# Reading a nanobody interface on an Actinoplanes carrier domain protein

The binder covers a mostly helical surface toward the C-terminal end of a carrier domain-containing protein from Actinoplanes utahensis. Small alanines and larger hydrophobic side chains alternate there with acidic ones, and neighboring loops add further charged groups.

Target sequence: MGMGEAQPTEEAVLAMWAGILPHSPGPGVDFFDAGGQSLHLVQFLQQVYQRYRVDLEVTELFAEEFTARRAAAVIARAMEADAEVDDLADRLADLPEEEVMALLSDQTVEG

Starting nanobody (VHH): QVQLVESGGGLVQAGGSLRLSCAASGFTLSRSLTAWYRQAPGKEREWVAAIKGSDGSTKYADSVKGRFTISRDNAKNTVYLQMNSLKPEDTAVYYCYVVRYGSYWGQGTQVTVSA

In silico complex, binder last:
Amino acid sequence: MGMGEAQPTEEAVLAMWAGILPHSPGPGVDFFDAGGQSLHLVQFLQQVYQRYRVDLEVTELFAEEFTARRAAAVIARAMEADAEVDDLADRLADLPEEEVMALLSDQTVEG
Amino acid sequence: QVQLVESGGGLVQAGGSLRLSCAASGFTLSRSLTAWYRQAPGKEREWVAAIKGSDGSTKYADSVKGRFTISRDNAKNTVYLQMNSLKPEDTAVYYCYVVRYGSYWGQGTQVTVSA
């Protein structure tokens, strides 16, 4: 859904930050080093939801430097994970019970 | 660290009810596919029900339709399986299974339905 619309690129994130932060950060600058504060983070997360329909894991965002490139990658990963869940859910609807068991049992627990 | 904790299993007489819970920590279920599986002694693990956290849509195995209800509480990061009109053939270890960024199994909770 929405295929071919805006993709989460570094450029797209920088454009969002330019509208949120008091000064446009350069490429590679961490959100907080560029003057970002809690209010700006909330605004960013709201814009991400509105545009891409994903809720970001805040712990993932803060695991490394919070640059526009890294934020774009986190958004893309969240969109891909949602798509994989949707695809699996759709395939479960169309499969016999035995085939659903085989499909799901091939997946392993990872830490 | 991702953890799934099942609870709510136990011993119940036929015709009775139990509610199983699967609580997650380390990630959120609101964007995940969550399913319940069960494994009876001497049998293969079988799918029971699934719920998509994002929109609440559900699916059920034919053997449990009308008796079991899967639901979620995204605020508590928990998925439930309400089991009504239990039969001895529902006796099994019930496992929570979650898909998002990989897949995860819980340790299981025993449900025993006596005649």

All structures and binding outcomes here come from computation, and none has been measured. Residues are numbered sequentially along each chain, without an antibody numbering scheme. Each variant mutates the baseline, meaning the best nanobody so far, and is compared with it.

## 1. Positions 31, 32, 97 and 99

Arg31 to Val, Ser32 to Thr, Tyr97 to Phe and Val99 to Glu together make a far poorer predicted binder. No reliable complex emerges, so only the old contacts can guide us. In CDR1, Arg31 forms a salt bridge with target Asp82, which valine cannot do. In CDR3, Val99 rests against target Leu88, an unpromising neighbor for a charged glutamate. Either could contribute, but the mutations cannot be separated.

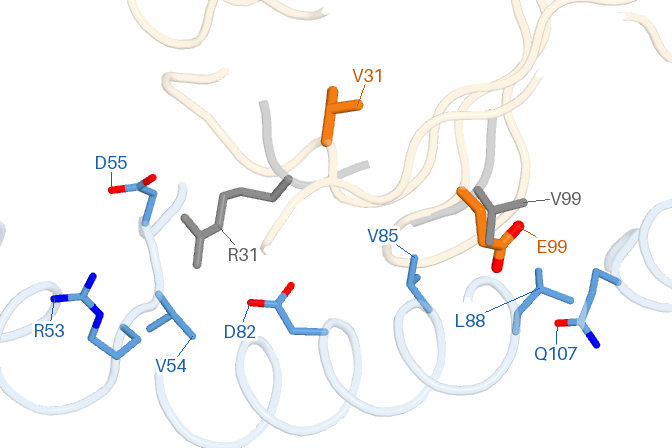
Arg31 to Val and Val99 to Glu near target Asp82, Val85 and Leu88, with old side chains gray, new ones orange and target residues blue. In every panel, a dashed line is a polar contact in that particular model; a bond that most other predictions lack is treated as absent in the text.

## 2. Positions 31, 97, 101 and 103

The combination of Arg31 to Asn, Tyr97 to His, Tyr101 to Asp and Ser103 to Tyr is disfavored by the calculation. Its placement is uncertain. Neutral asparagine gives up the charge pairing with target Asp82. The tyrosines that lie against target Leu104 (Tyr97) and target Arg77 and Ala81 (Tyr101) become smaller and more polar, plausibly weakening the packing. The starting design remains the baseline.

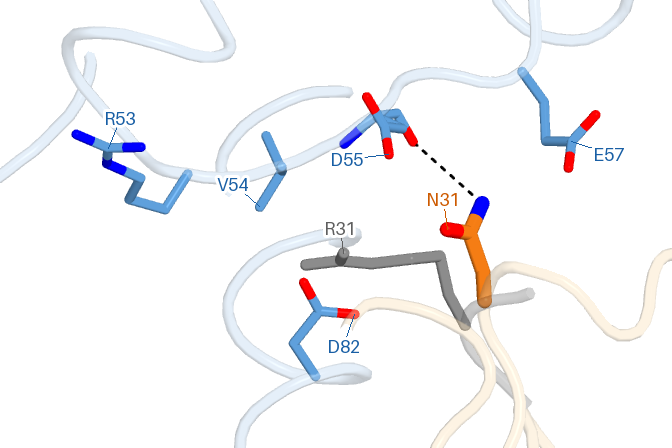
Arg31 to Asn, with target Arg53, Asp55, Glu57 and Asp82.

## 3. Position 50

Ala50 to Trp, in CDR2, is expected to enhance affinity. Alanine makes no consistent contact, whereas the broad indole ring reaches target Ala89 and Leu92, probably covering hydrophobic surface that was left open. The nanobody also shifts: its Trp47 now meets target Glu97 and Leu104, and its Thr28 gains a backbone hydrogen bond to target Glu57. The benefit may therefore extend beyond the ring itself. Trp50 is carried forward.

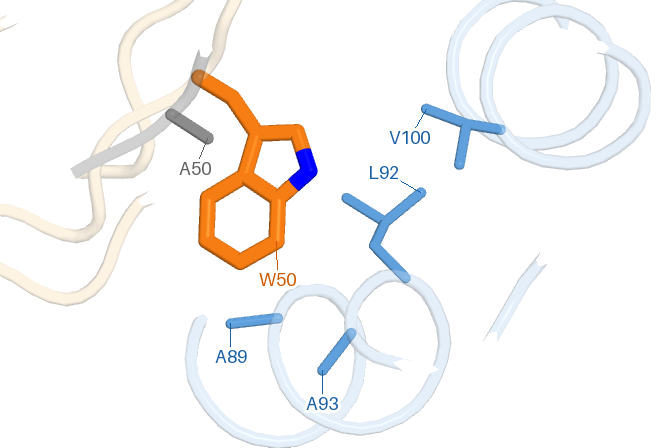
Ala50 to Trp, with target Ala89, Leu92, Ala93 and Val100.

## 4. Positions 101 and 102

With Tyr101 to Arg and Gly102 to Phe, the design comes out ahead in the prediction. Arg101 keeps the tyrosine's contact with target Ala81 and adds a salt bridge to target Glu60, although it sits near the like charge of target Arg77. Phe102 lies against target Thr108 and Glu110, where glycine had no stable contact.

Elsewhere, binder Arg100 gains a hydrogen bond to the backbone of target Ala78, while some contacts, including binder Leu33 with target Leu88, disappear. Either mutation could supply the gain, and both enter the baseline.

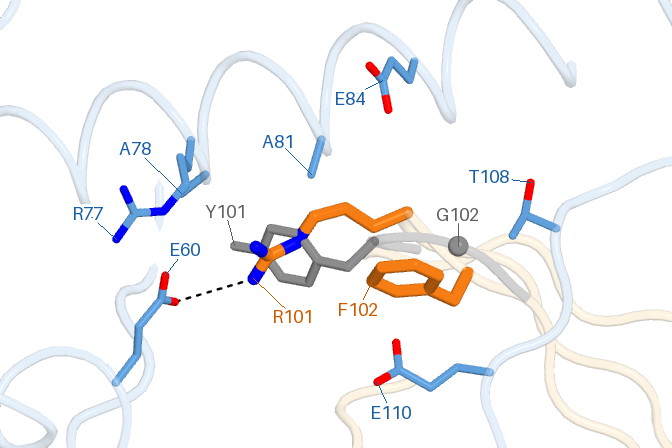
Tyr101 to Arg and Gly102 to Phe, with target Glu60, Arg77, Ala81, Thr108 and Glu110.

## 5. Positions 100 and 101

Arg100 to Tyr with Arg101 to Asn is expected to hurt binding greatly. Tyr100 still touches target Ala81 and hydrogen-bonds to target Asp82, but the salt bridge to Asp82 and the bond to the Ala78 backbone are gone. Asn101 only grazes the target and loses the pairing with Glu60. Removing two positive charges beside an acidic surface is a likely cause, and a neutral hydrogen bond appears not to compensate.

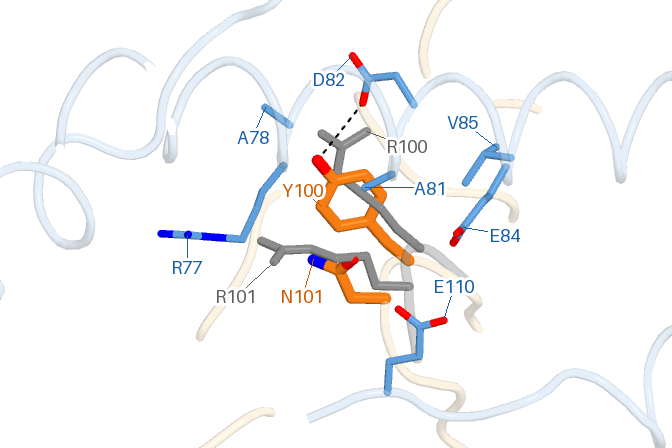
Arg100 to Tyr and Arg101 to Asn, with target Arg77, Ala78, Ala81 and Asp82.

## 6. Position 32

Ser32 to Leu, on its own, is strongly disfavored by the calculation. Serine just brushes target Val85, so a larger hydrophobic group might seem a natural fit, yet the variant has no dependable binding geometry. The contacts do not explain this. Leucine may crowd the interface or disturb the shape of CDR1.

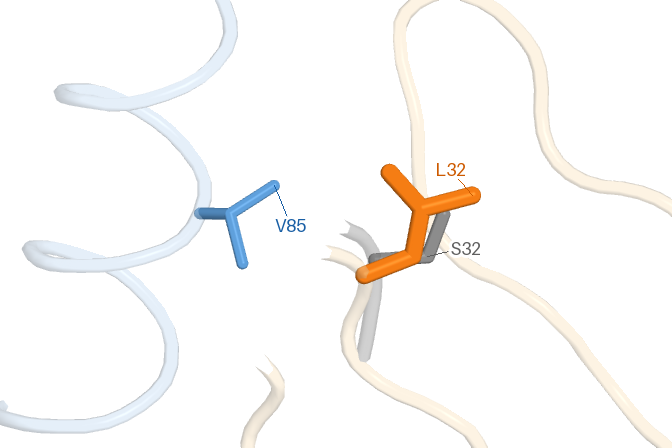
Ser32 to Leu beside target Val85, superimposed on the baseline's pose.

## 7. Position 59

Lys59 to Arg leaves predicted binding essentially unchanged. This CDR2 lysine hydrogen-bonds to the backbone of target Leu92, Ala93 and Leu95, and arginine retains the bonds to Leu92 and Leu95. Both side chains are long, positive donors suited to backbone carbonyls, which may explain the tie. The baseline keeps lysine.

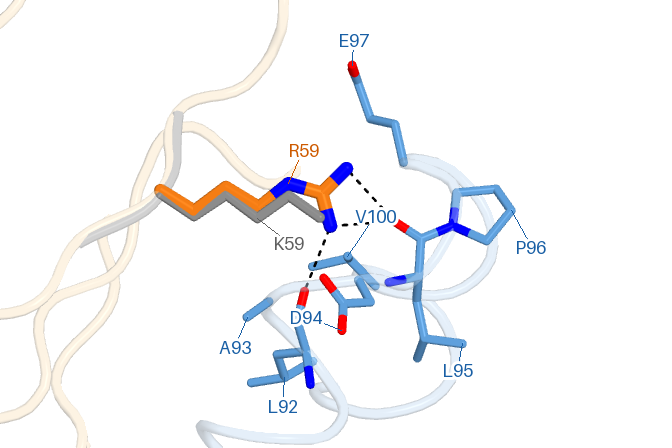
Lys59 to Arg, with target Leu92, Ala93 and Leu95.

## 8. Positions 59 and 97

Pairing Lys59 to Gln with Tyr97 to Lys puts the design far behind in the prediction. No trustworthy pose is found. Glutamine is a shorter, uncharged partner for the target backbone around Leu92. Binder Tyr97 both packs against target Leu104 and hydrogen-bonds to its backbone, and lysine would replace that ring with a flexible, charged chain. Either change could be responsible.

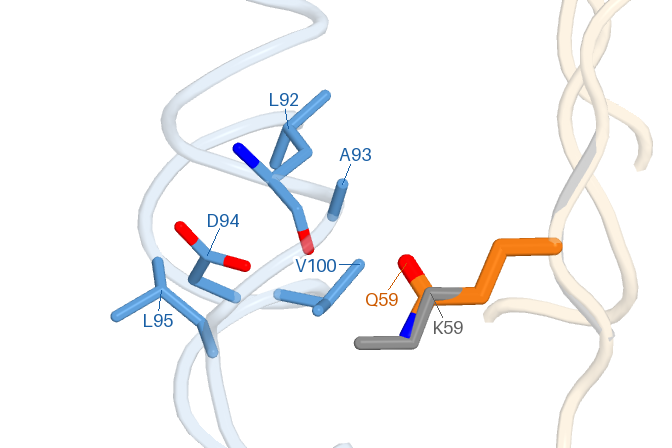
Lys59 to Gln near target Leu92, Ala93 and Leu95, superimposed on the baseline's pose.

## 9. Positions 54, 97, 101 and 102

Ser54 to Trp, Tyr97 to His, Arg101 to Tyr and Phe102 to Arg yield a much poorer predicted binder. The complex is too uncertain to show new contacts. Tryptophan adds great bulk where serine skims target Asp86, and histidine alters the fit against target Leu104. The CDR3 tip also gives up its arginine by target Glu60 and its ring by target Thr108. An arginine and an aromatic ring remain in swapped order, but their individual effects are unresolved.

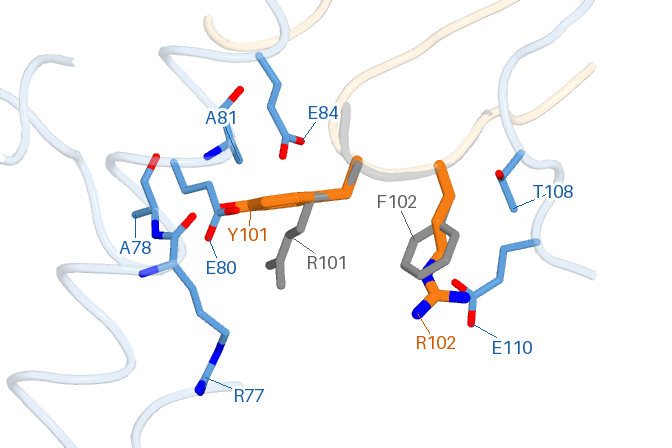
Arg101 to Tyr and Phe102 to Arg near target Arg77, Ala81, Thr108 and Glu110, superimposed on the baseline's pose.

## 10. Positions 33, 54, 99 and 103

The calculation favors the set of Leu33 to Phe, Ser54 to Thr, Val99 to Phe and Ser103 to Ala. Phe33 keeps leucine's contacts with target Ala89 and Leu92 and extends to Leu88 and Leu104. Phe99 adds target Glu84 and Val85 to the Leu88 and Gln107 that valine touches.

Where Ser54 hardly meets the target, Thr54 packs against Asp82 and Val85 and hydrogen-bonds to Asp86. Ala103 loses serine's side-chain hydrogen bonds but preserves a backbone pairing with target Thr108. Fuller coverage of the helical face probably helps, even though binder Trp50 loses some packing. All four mutations join the baseline, with the credit undivided.

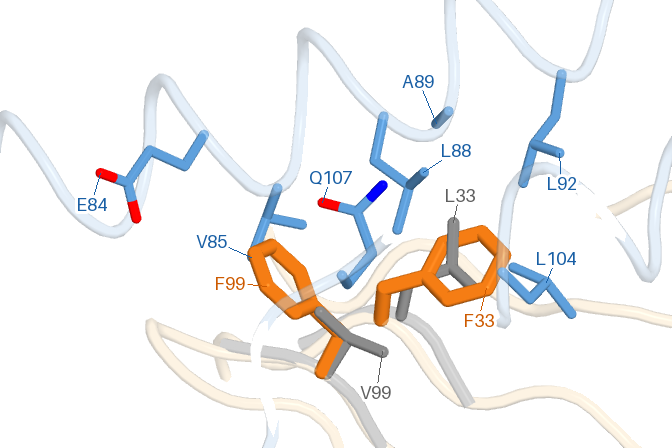
Leu33 to Phe and Val99 to Phe, with target Glu84, Val85, Leu88, Leu92 and Leu104.

## 11. Position 31

Arg31 to Leu is expected to reduce affinity. Arginine forms a salt bridge with target Asp82, lies against Asp55 and hydrogen-bonds to the Arg53 backbone. Leucine merely rests on target Glu57. This single mutation suggests that the acidic pocket suits a long, positive donor, consistent with the setbacks in variants carrying valine or asparagine here.

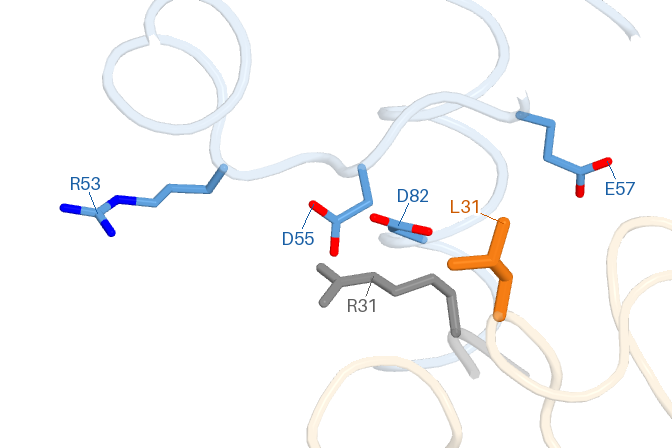
Arg31 to Leu, with target Arg53, Asp55, Glu57 and Asp82.

## 12. Positions 28, 33, 102 and 104

A variant with Thr28 to Ala, Phe33 to Leu, Phe102 to Leu and Tyr104 to Phe comes out behind in the prediction. Removing the hydroxyls at positions 28 and 104 costs hydrogen bonds to target Glu57 and Glu110, respectively. Leu33 no longer reaches target Leu88 or Leu104, and Leu102 loses target Val109. Several modest losses may be adding up.

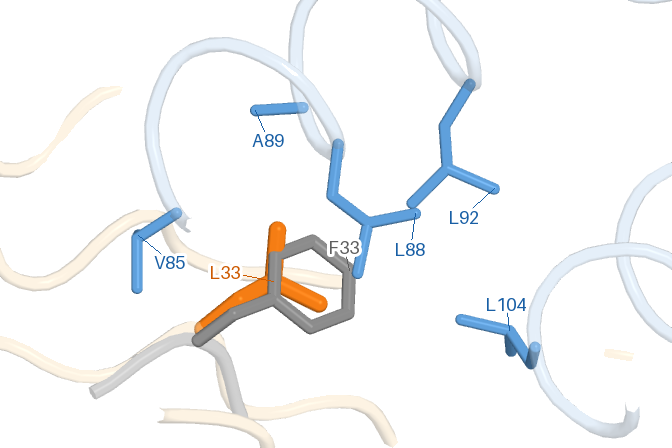
Phe33 to Leu, with target Leu88, Ala89, Leu92 and Leu104.

## 13. Positions 31 and 99

Arg31 to Val plus Phe99 to Leu is expected to reduce affinity sharply. The model cannot settle on a pose. Valine cannot reproduce arginine's polar contacts, and leucine offers less surface than the ring spanning target Glu84, Val85, Leu88 and Gln107. Since replacing Arg31 alone is already unfavorable, the cost of Leu99 remains unknown.

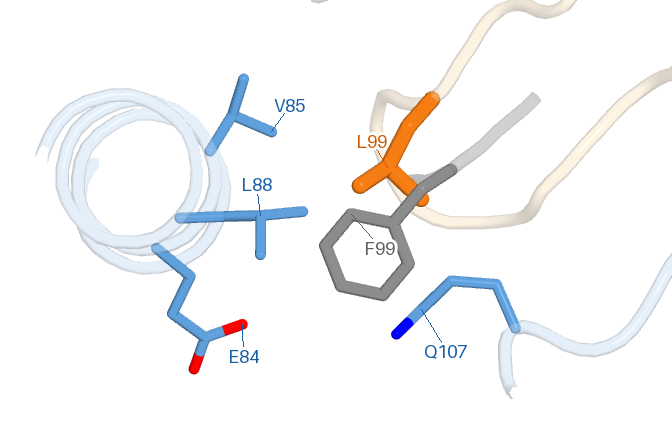
Phe99 to Leu, with target Glu84, Val85, Leu88 and Gln107.

## 14. Position 33

Phe33 to Leu by itself comes out about level in the prediction. Leucine touches target Leu88 and Ala89 but not Leu92 or Leu104. Meanwhile, binder Trp50 picks up target Leu92 and Ala93, apparently compensating. This suggests that the gain in variant 10 and the loss in variant 12 owe more to their other mutations. Phe33 stays in the baseline.

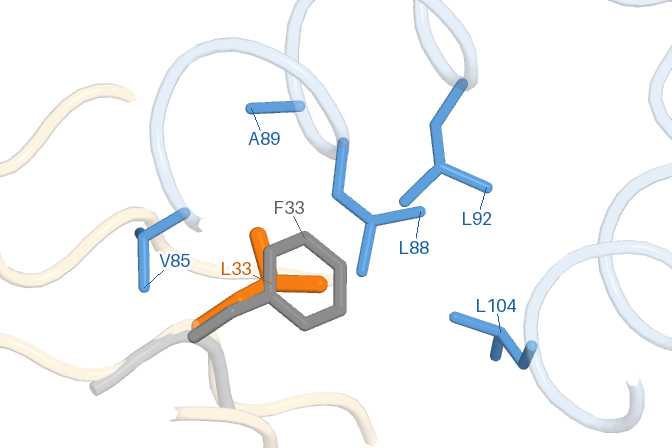
Phe33 to Leu, with target Val85, Leu88, Ala89, Leu92 and Leu104.

## 15. Positions 33 and 104

Combining Phe33 to His with Tyr104 to Phe is heavily disfavored by the calculation. No convincing complex results. Histidine would place a polar ring among the target's leucines, and Phe104 cannot hydrogen-bond to target Glu110. Given that leucine is tolerated at position 33, polarity there is a plausible problem, though it is not tested alone.

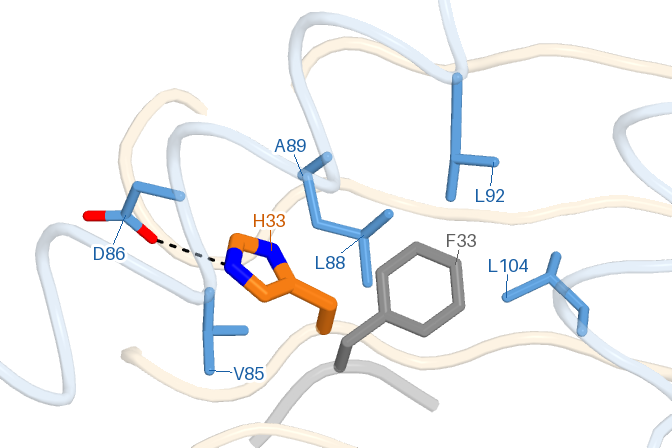
Phe33 to His, with target Leu88, Ala89, Leu92 and Leu104.

## 16. Positions 33, 99, 101 and 102

Phe33 to Leu, Phe99 to Tyr, Arg101 to Gly and Phe102 to Gly produce a far poorer predicted binder. Leu33 retains only target Leu88, while Tyr99 keeps most of phenylalanine's contacts but loses target Gln107. The glycines give up packing against target Ala81 and the stretch from Thr108 to Glu110. A bare and more flexible CDR3 tip is a reasonable suspect, though not an isolated one.

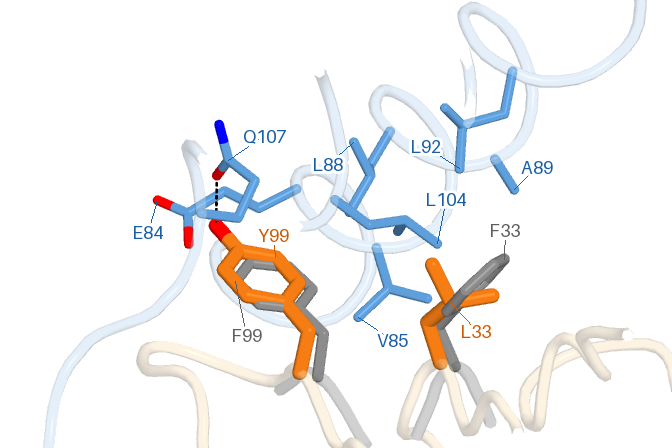
Phe33 to Leu and Phe99 to Tyr, with target Glu84, Val85, Leu88 and Gln107.

## The resulting design

Variant 10 is the best overall, a far better predicted binder than the start, with a confidently modelled interface. It carries Phe33, Trp50, Thr54, Phe99, Arg101, Phe102 and Ala103.

Final sequence: QVQLVESGGGLVQAGGSLRLSCAASGFTLSRSFTAWYRQAPGKEREWVAWIKGTDGSTKYADSVKGRFTISRDNAKNTVYLQMNSLKPEDTAVYYCYVFRRFAYWGQGTQVTVSA

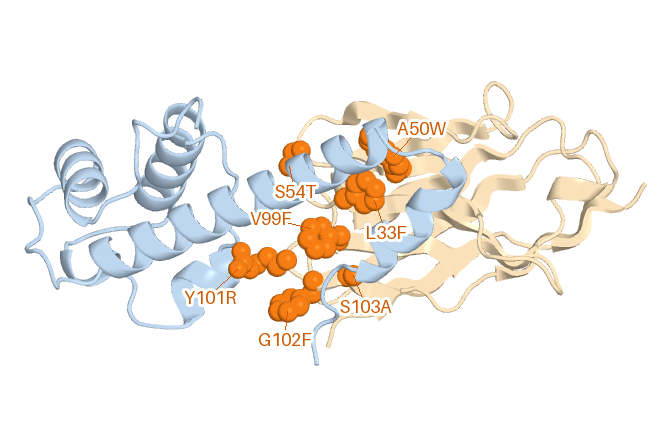
The whole final complex, with the target pale blue, the binder pale orange and side chains that differ from the start as orange spheres.

## What this target wants from a binder

The predictions favor hydrophobic coverage of target Val85, Leu88, Ala89, Leu92 and Leu104. On the binder, this means Trp50, phenylalanine or leucine at 33, and, on evidence from combined mutations, Phe99 and Tyr97.

Around that core, they favor positive side chains and hydrogen-bond donors: Arg31 and Arg100 for target Asp82, Lys52 and Thr54 for target Asp86, and lysine or arginine at 59 for the backbone near target Leu92. Binder Phe102 and Tyr104 hold the target's tail around Glu110. Arg101 is retained, but its salt bridge is absent from the final model, so its role is less certain.

The clearest things to avoid are leucine at position 32 and the loss of Arg31. Combined variants also caution against polar or charged replacements at 33, 97 and 99, removing both CDR3 arginines, and reducing the CDR3 tip to glycines.